# Reshaping a nanobody against Omp16

A tyrosine stands out from a helix of Omp16, an outer membrane lipoprotein of Algibacter lectus, with a proline and a phenylalanine on loops nearby and charged side chains all around. Our starting design, a 116-residue nanobody, is modelled against this patch.

Target, possibly a single domain of the protein: MDTDGKPIAFVETDSDGNYDINIDRDTDYKLQVTKDGYIEDSRDITSKNIDKNVSTITEDFVLNKIQEPTPTVEPYPIVELAPIYFDFDKSTIRDQDTDGLNRIVDLMLNTYPEMAIEIESHTDSRGPAEYNKRLSVKRAKSTYNYLIEHGVNKDRIVSFKGLGEEQLVNECDGSIKCSKAQHELNRRTQFIVSKIK

Starting binder: EVQLVESGGGLVQAGGSLRLFCAASGFTLDNSMVAWLRQAPGKRREWVALISVEGDTFYADSVKDRFTISRDNAKNTVSLQMNSLKPEDTAIYFCARFSEDSPPLWGQGTQVTVSS

This is the structural model for those sequences.
Amino acid sequence: MDTDGKPIAFVETDSDGNYDINIDRDTDYKLQVTKDGYIEDSRDITSKNIDKNVSTITEDFVLNKIQEPTPTVEPYPIVELAPIYFDFDKSTIRDQDTDGLNRIVDLMLNTYPEMAIEIESHTDSRGPAEYNKRLSVKRAKSTYNYLIEHGVNKDRIVSFKGLGEEQLVNECDGSIKCSKAQHELNRRTQFIVSKIK
Amino acid sequence: EVQLVESGGGLVQAGGSLRLFCAASGFTLDNSMVAWLRQAPGKRREWVALISVEGDTFYADSVKDRFTISRDNAKNTVSLQMNSLKPEDTAIYFCARFSEDSPPLWGQGTQVTVSS
């Protein structure tokens, strides 16, 4: 997408996940990656200040699958709630995550008025483990406060806790080099449905 | 060249004080999470103190109220004031910088020895 939001190019990835798009030099772009059933990701890229002899810019993406709630079905309903994510070393709710939180609020108030959840928050693997445990508790508290402030009764939240870097969703444990996007997948709050009705 | 260099270590009597410095070159610390860790002989490396991107400070229980971490953005340094030192504080002290855009960066370490 260009700076005014209109798509200027579209490409589908090949069977190995590779893609190639021609762009103009000295131009800012927003690269948006979408796939049905996955959370969109986007990045700003620029061809400004690139050496004349450089003809390629490489950007890699790792997409998360959207966790969608399922309707109540006898004998059991399975409802999975999509996680939200955090910036590095921050515990504040990002503006881009409020839509996801508001969907959870709507589900709990209107669709499943007896639903109860547990909140578990996490960090990436960067930083001391004890600090990351504390940061994840702050992330869980921020998420809890958001839900309460938007009308969810506190009895509907069974617990909230931080797990630090103990449950990474990928191999980014410090033993390999990982991208910013790969680390972001671990900076998250997950919602566990403990009761539907 | 991007590096962290620790200084200020040495030998001190129990009950004494030292101030360690972590100086960055080739980059700025002002938007970074910086931690001090230490490794005593035969022990695993453990964290000691941290200053967050937002400037909040956090300490291991074993050093709380004795150690103070601070950042000086004008000098591009982070320091660790260590008071009331005990023999169990003897270790190599490392500073480390964590950021969103770069891999973790470690200093080479500075020896602190506390004699009884």

Numbering is sequential along each chain, rather than by an antibody scheme. The tyrosine is the target's Y131, and those loop neighbours are P128 and F88.

Every structure and effect on binding here is computed, not measured. Each candidate is built from and compared with the parent, the best design so far. Edited positions are always the binder's.

## L to F at position 50, E to D at position 54

In CDR2, L50 rests against the target's P128 and Y131, while E54 only grazes K90. Predicted affinity is lower, and the parent stays. The candidate has no reliable pose, so new contacts cannot be read. A rigid ring may fit poorly where leucine sat, though either edit could be responsible.

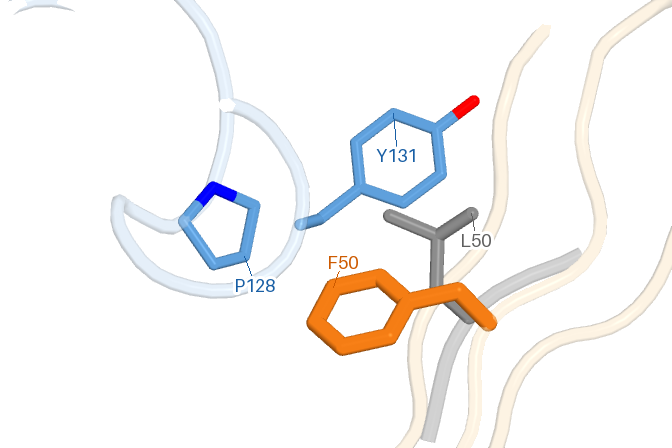
L to F at position 50, with the old side chain gray, the new one orange and the target's P128 and Y131 blue. In every panel, a dashed line is a polar contact in that particular model; the text goes by what most predictions agree on, which may be fewer bonds.

## M to N at position 33, S to Q at position 102

M33, in CDR1, lies against the target's F88, D89 and Y131; S102, in CDR3, brushes R126. The pair gives much lower predicted affinity and is dropped. No dependable pose emerges, but short, polar asparagine plausibly lacks methionine's reach across the aromatic rings.

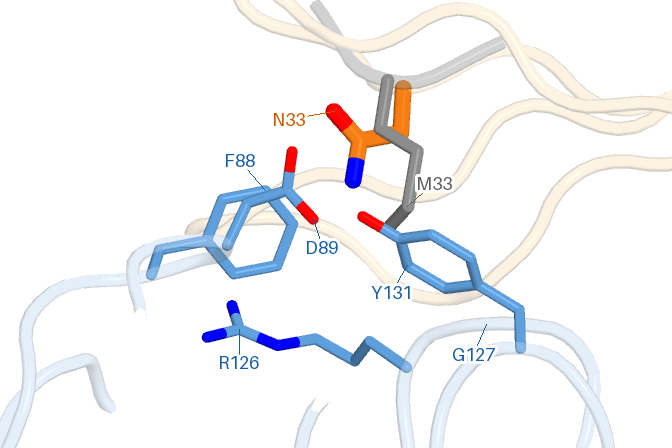
M to N at position 33, near the target's F88, D89 and Y131.

## L to I at position 50, F to I at position 58

Both old residues, in CDR2, touch the target's Y131, and L50 also meets P128. The candidate is set aside with lower predicted affinity. Its placement is uncertain. Both side chains remain hydrophobic, so changing two shapes around one tyrosine may be the trouble.

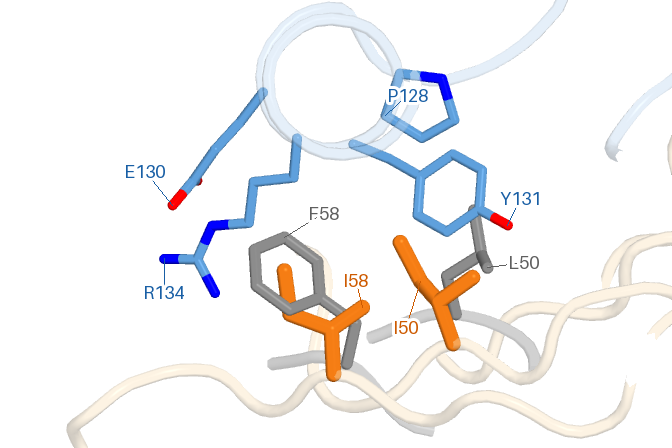
L to I at position 50 and F to I at position 58, around the target's P128 and Y131.

## F to L at position 58, F to I at position 98

F58 leans on the target's Y131, and F98, in CDR3, covers R126 and G127. Predicted affinity comes out lower, so neither edit is kept. Without a trustworthy pose, we can only suspect that a flat ring suits the exposed backbone around G127 better than isoleucine does.

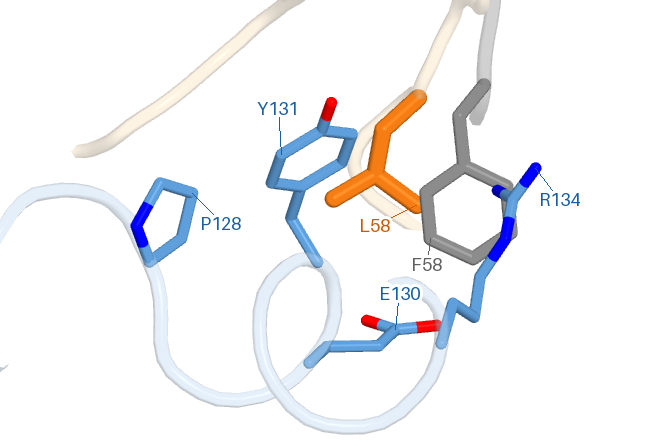
F to L at position 58, beside the target's Y131 and R134.

## A to R at position 35, V to K at position 53, S to W at position 102

A35, in CDR1, just reaches the target's P128, and S102 skims R126. V53, in CDR2, contacts F88 and D89, hydrogen bonding to the latter through its backbone. Predicted affinity is far lower, and the parent stands. The pose is unresolved; putting three large side chains in place of small ones may crowd the interface.

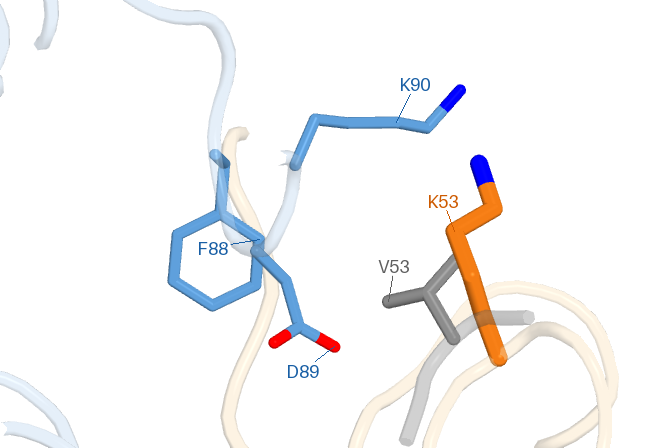
V to K at position 53, laid onto the parent's pose near the target's F88, D89 and K90.

## F to L at position 58, E to S at position 100

F58 sits on the target's Y131. E100, in CDR3, touches F88 and K180, bonds to R126 through its backbone and forms a salt bridge with R187, though the like-charged D87 is close. With lower predicted affinity, this candidate is discarded. It has no convincing pose, but serine cannot form that salt bridge, a likely cost.

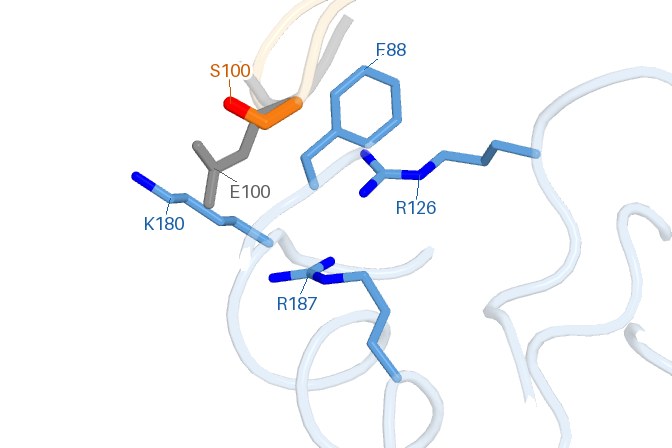
E to S at position 100, among the target's F88, R126, K180 and R187.

## L to D at position 50, E to W at position 54

L50 covers the target's P128 and Y131, whereas E54 hardly meets K90. Predicted affinity is much lower, and both edits go. No firm pose is available. Burying a charge against two rings is probably costly, and tryptophan also removes an acid near K90.

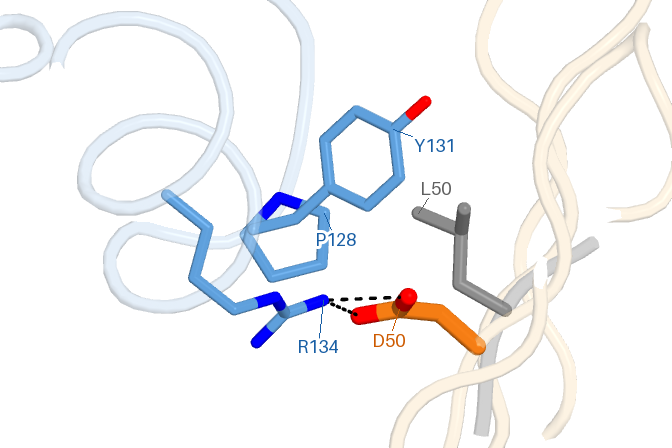
L to D at position 50, facing the target's P128 and Y131.

## L to V at position 50, F to Y at position 98

The parent has L50 on the target's P128 and Y131, and F98 on R126 and G127. Predicted affinity is much higher, making this the new parent. V50 keeps only Y131, while Y98 extends to P128, and the binder's V53 now reaches K90. Tyrosine may cover the loop more fully, although the two edits share the credit.

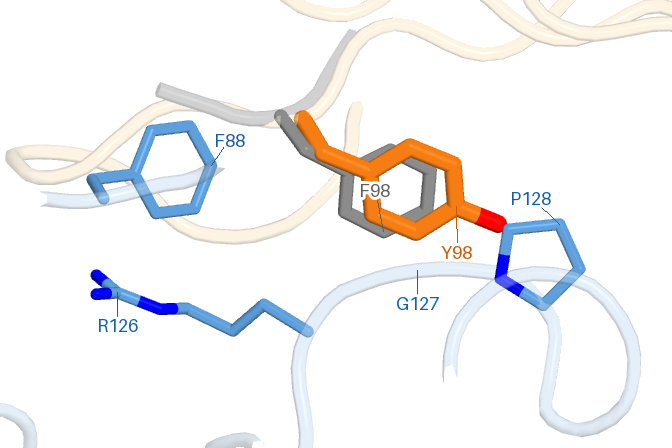
F to Y at position 98, along the target's R126, G127 and P128.

## M to K at position 33, F to Y at position 58

In this parent, M33 touches the target's D89 and Y131, and F58 touches Y131 and K138. Predicted affinity is about the same, so the parent remains.

K33 adds a salt bridge to D89 and a hydrogen bond to R126's backbone. Y58 hydrogen bonds to K138 and the binder's W47 to E130, while V53 leaves K90. The new polar bonds may only repay the cost of shedding water.

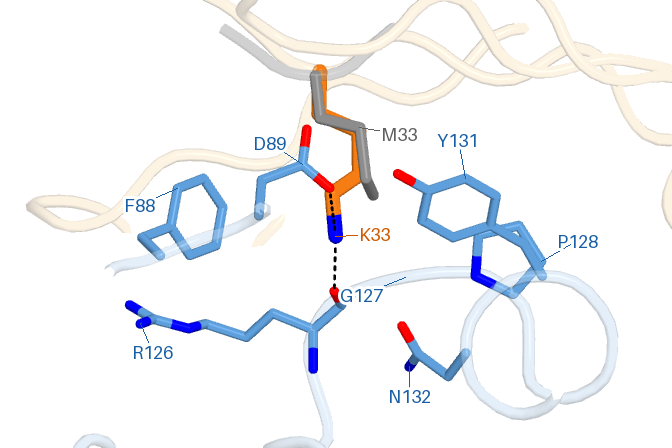
M to K at position 33, near the target's D89, R126 and Y131.

## Y to K at position 59, Y to F at position 98

The backbone of Y59, in CDR2, hydrogen bonds to the target's R134, and Y98 spans R126 through P128. This candidate has far lower predicted affinity and is not kept.

K59 makes no lasting contact, and F98 merely brushes F88. The binder's F58 shifts from K138 to R134, W47 loses R134, and V53 loses K90. The result fits a preference for tyrosine at 98, but lysine near R134 could also be repelled.

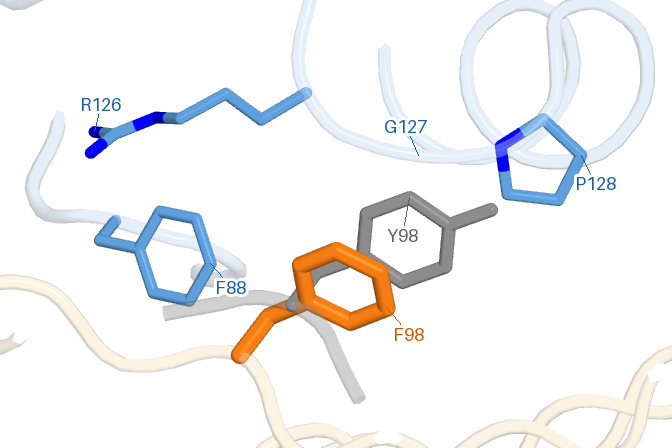
Y to F at position 98, near the target's F88, R126, G127 and P128.

## E to D at position 54, E to D at position 100

E54 grazes the target's K90 and T92. E100 contacts F88 and K180, bonds to R126 through its backbone and pairs with R187. Predicted affinity is higher, and both edits carry forward.

D54 settles against K90 in a salt bridge. D100 keeps the old contacts and adds a salt bridge to R126. The shorter acids seem to place their charges better. D54 also appeared in the first candidate, which suggests that the phenylalanine at 50, or the different parent, mattered there.

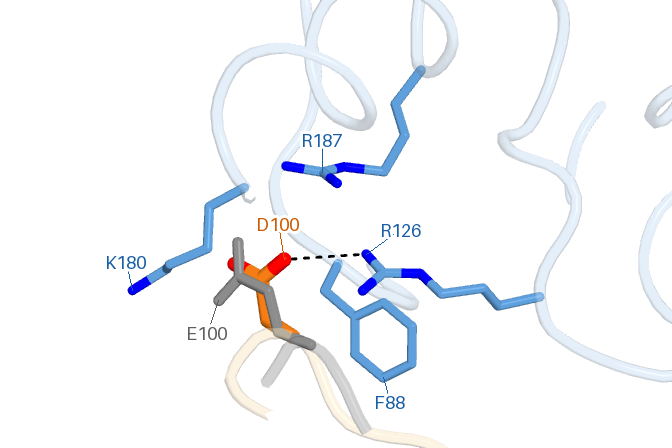
E to D at position 100, among the target's F88, R126, K180 and R187.

## D to E at position 30, S to A at position 102

Neither D30, in CDR1, nor S102 holds a steady contact in this parent. Predicted affinity is essentially unchanged, and the edits are left behind. The replacements also stay clear of the target, which probably explains it.

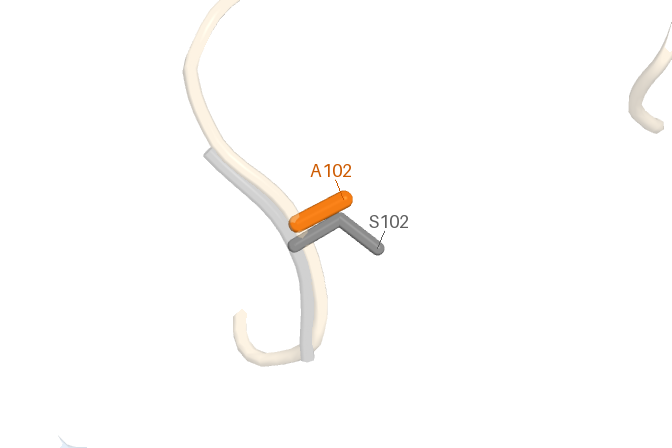
S to A at position 102, with no target residue close enough to draw.

## S to N at position 99, D to L at position 100, D to E at position 101

In CDR3, S99's backbone bonds to the target's R126. D100 touches F88 and K180 and pairs with R126 and R187, while D101 pairs with K180. Much lower predicted affinity rules this candidate out.

N99 keeps the backbone bond, and E101 keeps the salt bridge while packing against K180. L100 preserves the packing and its own backbone bond but loses the arginine salt bridges, so the missing charge is the likeliest cause.

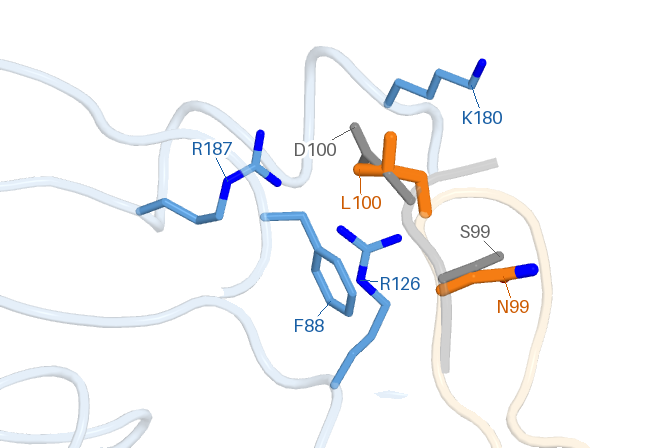
S to N at position 99 and D to L at position 100, by the target's R126, K180 and R187.

## S to D at position 32, V to L at position 50, V to T at position 53

S32, in CDR1, has no stable contact, and V50 now meets the target's P128 and Y131. V53 touches F88, D89 and K90, with a backbone bond to D89. Predicted affinity is higher, and this becomes the parent.

D32 stays off the target, and the restored L50 touches the same residues as valine. T53 lets go of K90 but adds a hydrogen bond to D89, while the binder's D54 stops packing on K90. Threonine offers valine's shape with a hydroxyl, a plausible benefit that these combined edits do not isolate.

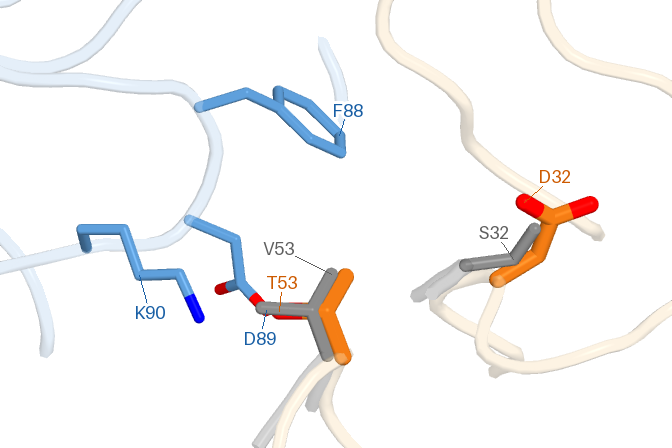
S to D at position 32 and V to T at position 53, with the target's F88, D89 and K90.

## G to D at position 55, F to V at position 58

G55, in CDR2, makes no steady contact, and F58 rests on the target's Y131. Predicted affinity hardly moves, so the parent is retained. D55 finds no partner, while V58 touches Y131 and R134. A ring at 58 seems dispensable here; the contacts do not explain why earlier candidates with leucine or isoleucine there fared worse.

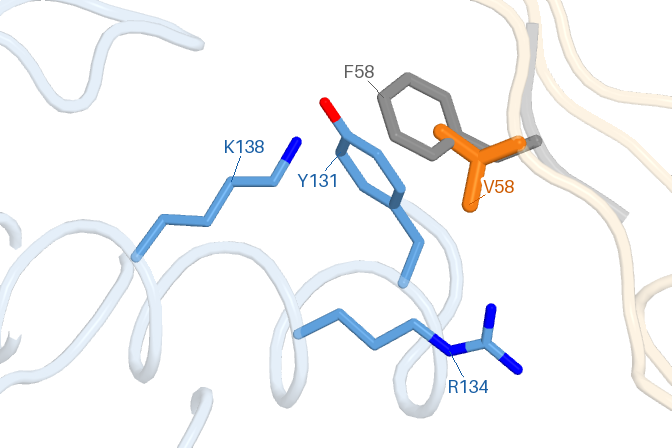
F to V at position 58, near the target's Y131, R134 and K138.

## L to Y at position 50, D to H at position 101

L50 lies against the target's P128 and Y131, and D101 forms a salt bridge with K180. Predicted affinity is far lower, and the parent holds. No credible pose results. Tyrosine may be too bulky at 50, and histidine gives up the charge that suits K180.

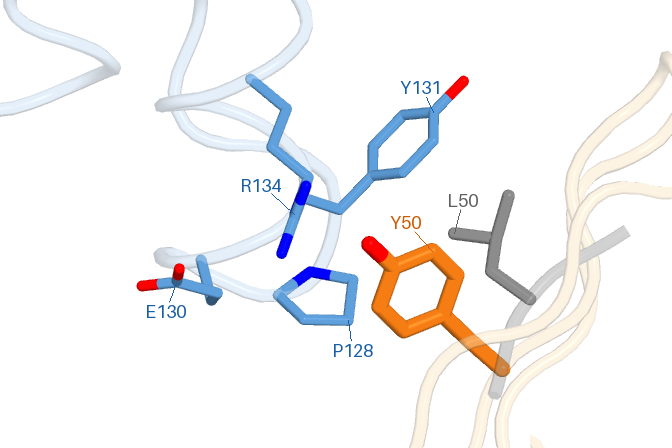
L to Y at position 50, by the target's P128 and Y131.

## What Omp16 wants from a binder

The best design overall is: EVQLVESGGGLVQAGGSLRLFCAASGFTLDNDMVAWLRQAPGKRREWVALISTDGDTFYADSVKDRFTISRDNAKNTVSLQMNSLKPEDTAIYFCARYSDDSPPLWGQGTQVTVSS

It differs from the start by S to D at position 32, V to T at position 53, E to D at positions 54 and 100, and F to Y at position 98. Its predicted affinity is much higher, and its interface is confidently modelled.

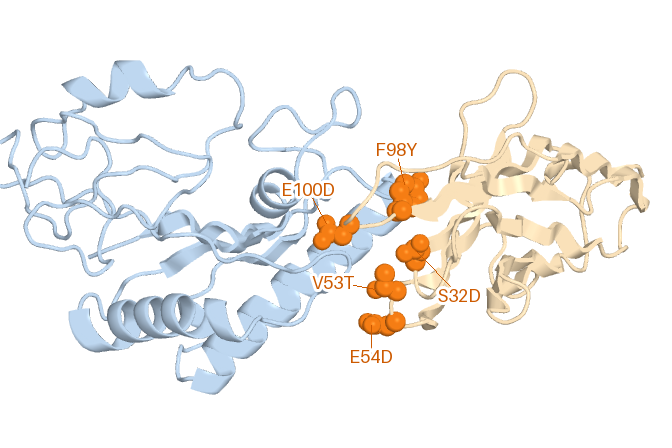
The final complex, with the target pale blue, the binder pale orange and side chains that differ from the start as orange spheres.

The predictions favor a hydrophobic centre on the target's P128 and Y131, supplied by the binder's M33, A35, W47, L50 and F58. Position 50 suits leucine or valine. Position 33 seems to need length, as with methionine or lysine, while 58 accepts phenylalanine, tyrosine or valine. Tyrosine is preferred at 98, along the target's R126 to P128 loop.

Around that centre, they favor acids facing the target's basic residues: D54 with K90, D100 with R126, D101 with K180 and framework D61 with R134. D100's bridge to R187 is absent from the final model. The binder's T53 hydrogen bonds to D89, and the backbones of Y59 and S99 bond to R134 and R126.

The predictions argue against rings or an acid at 50, losing the charge at 100, and enlarging 35, 53 and 102 together. Since edits always came in groups, each single-position preference remains an inference.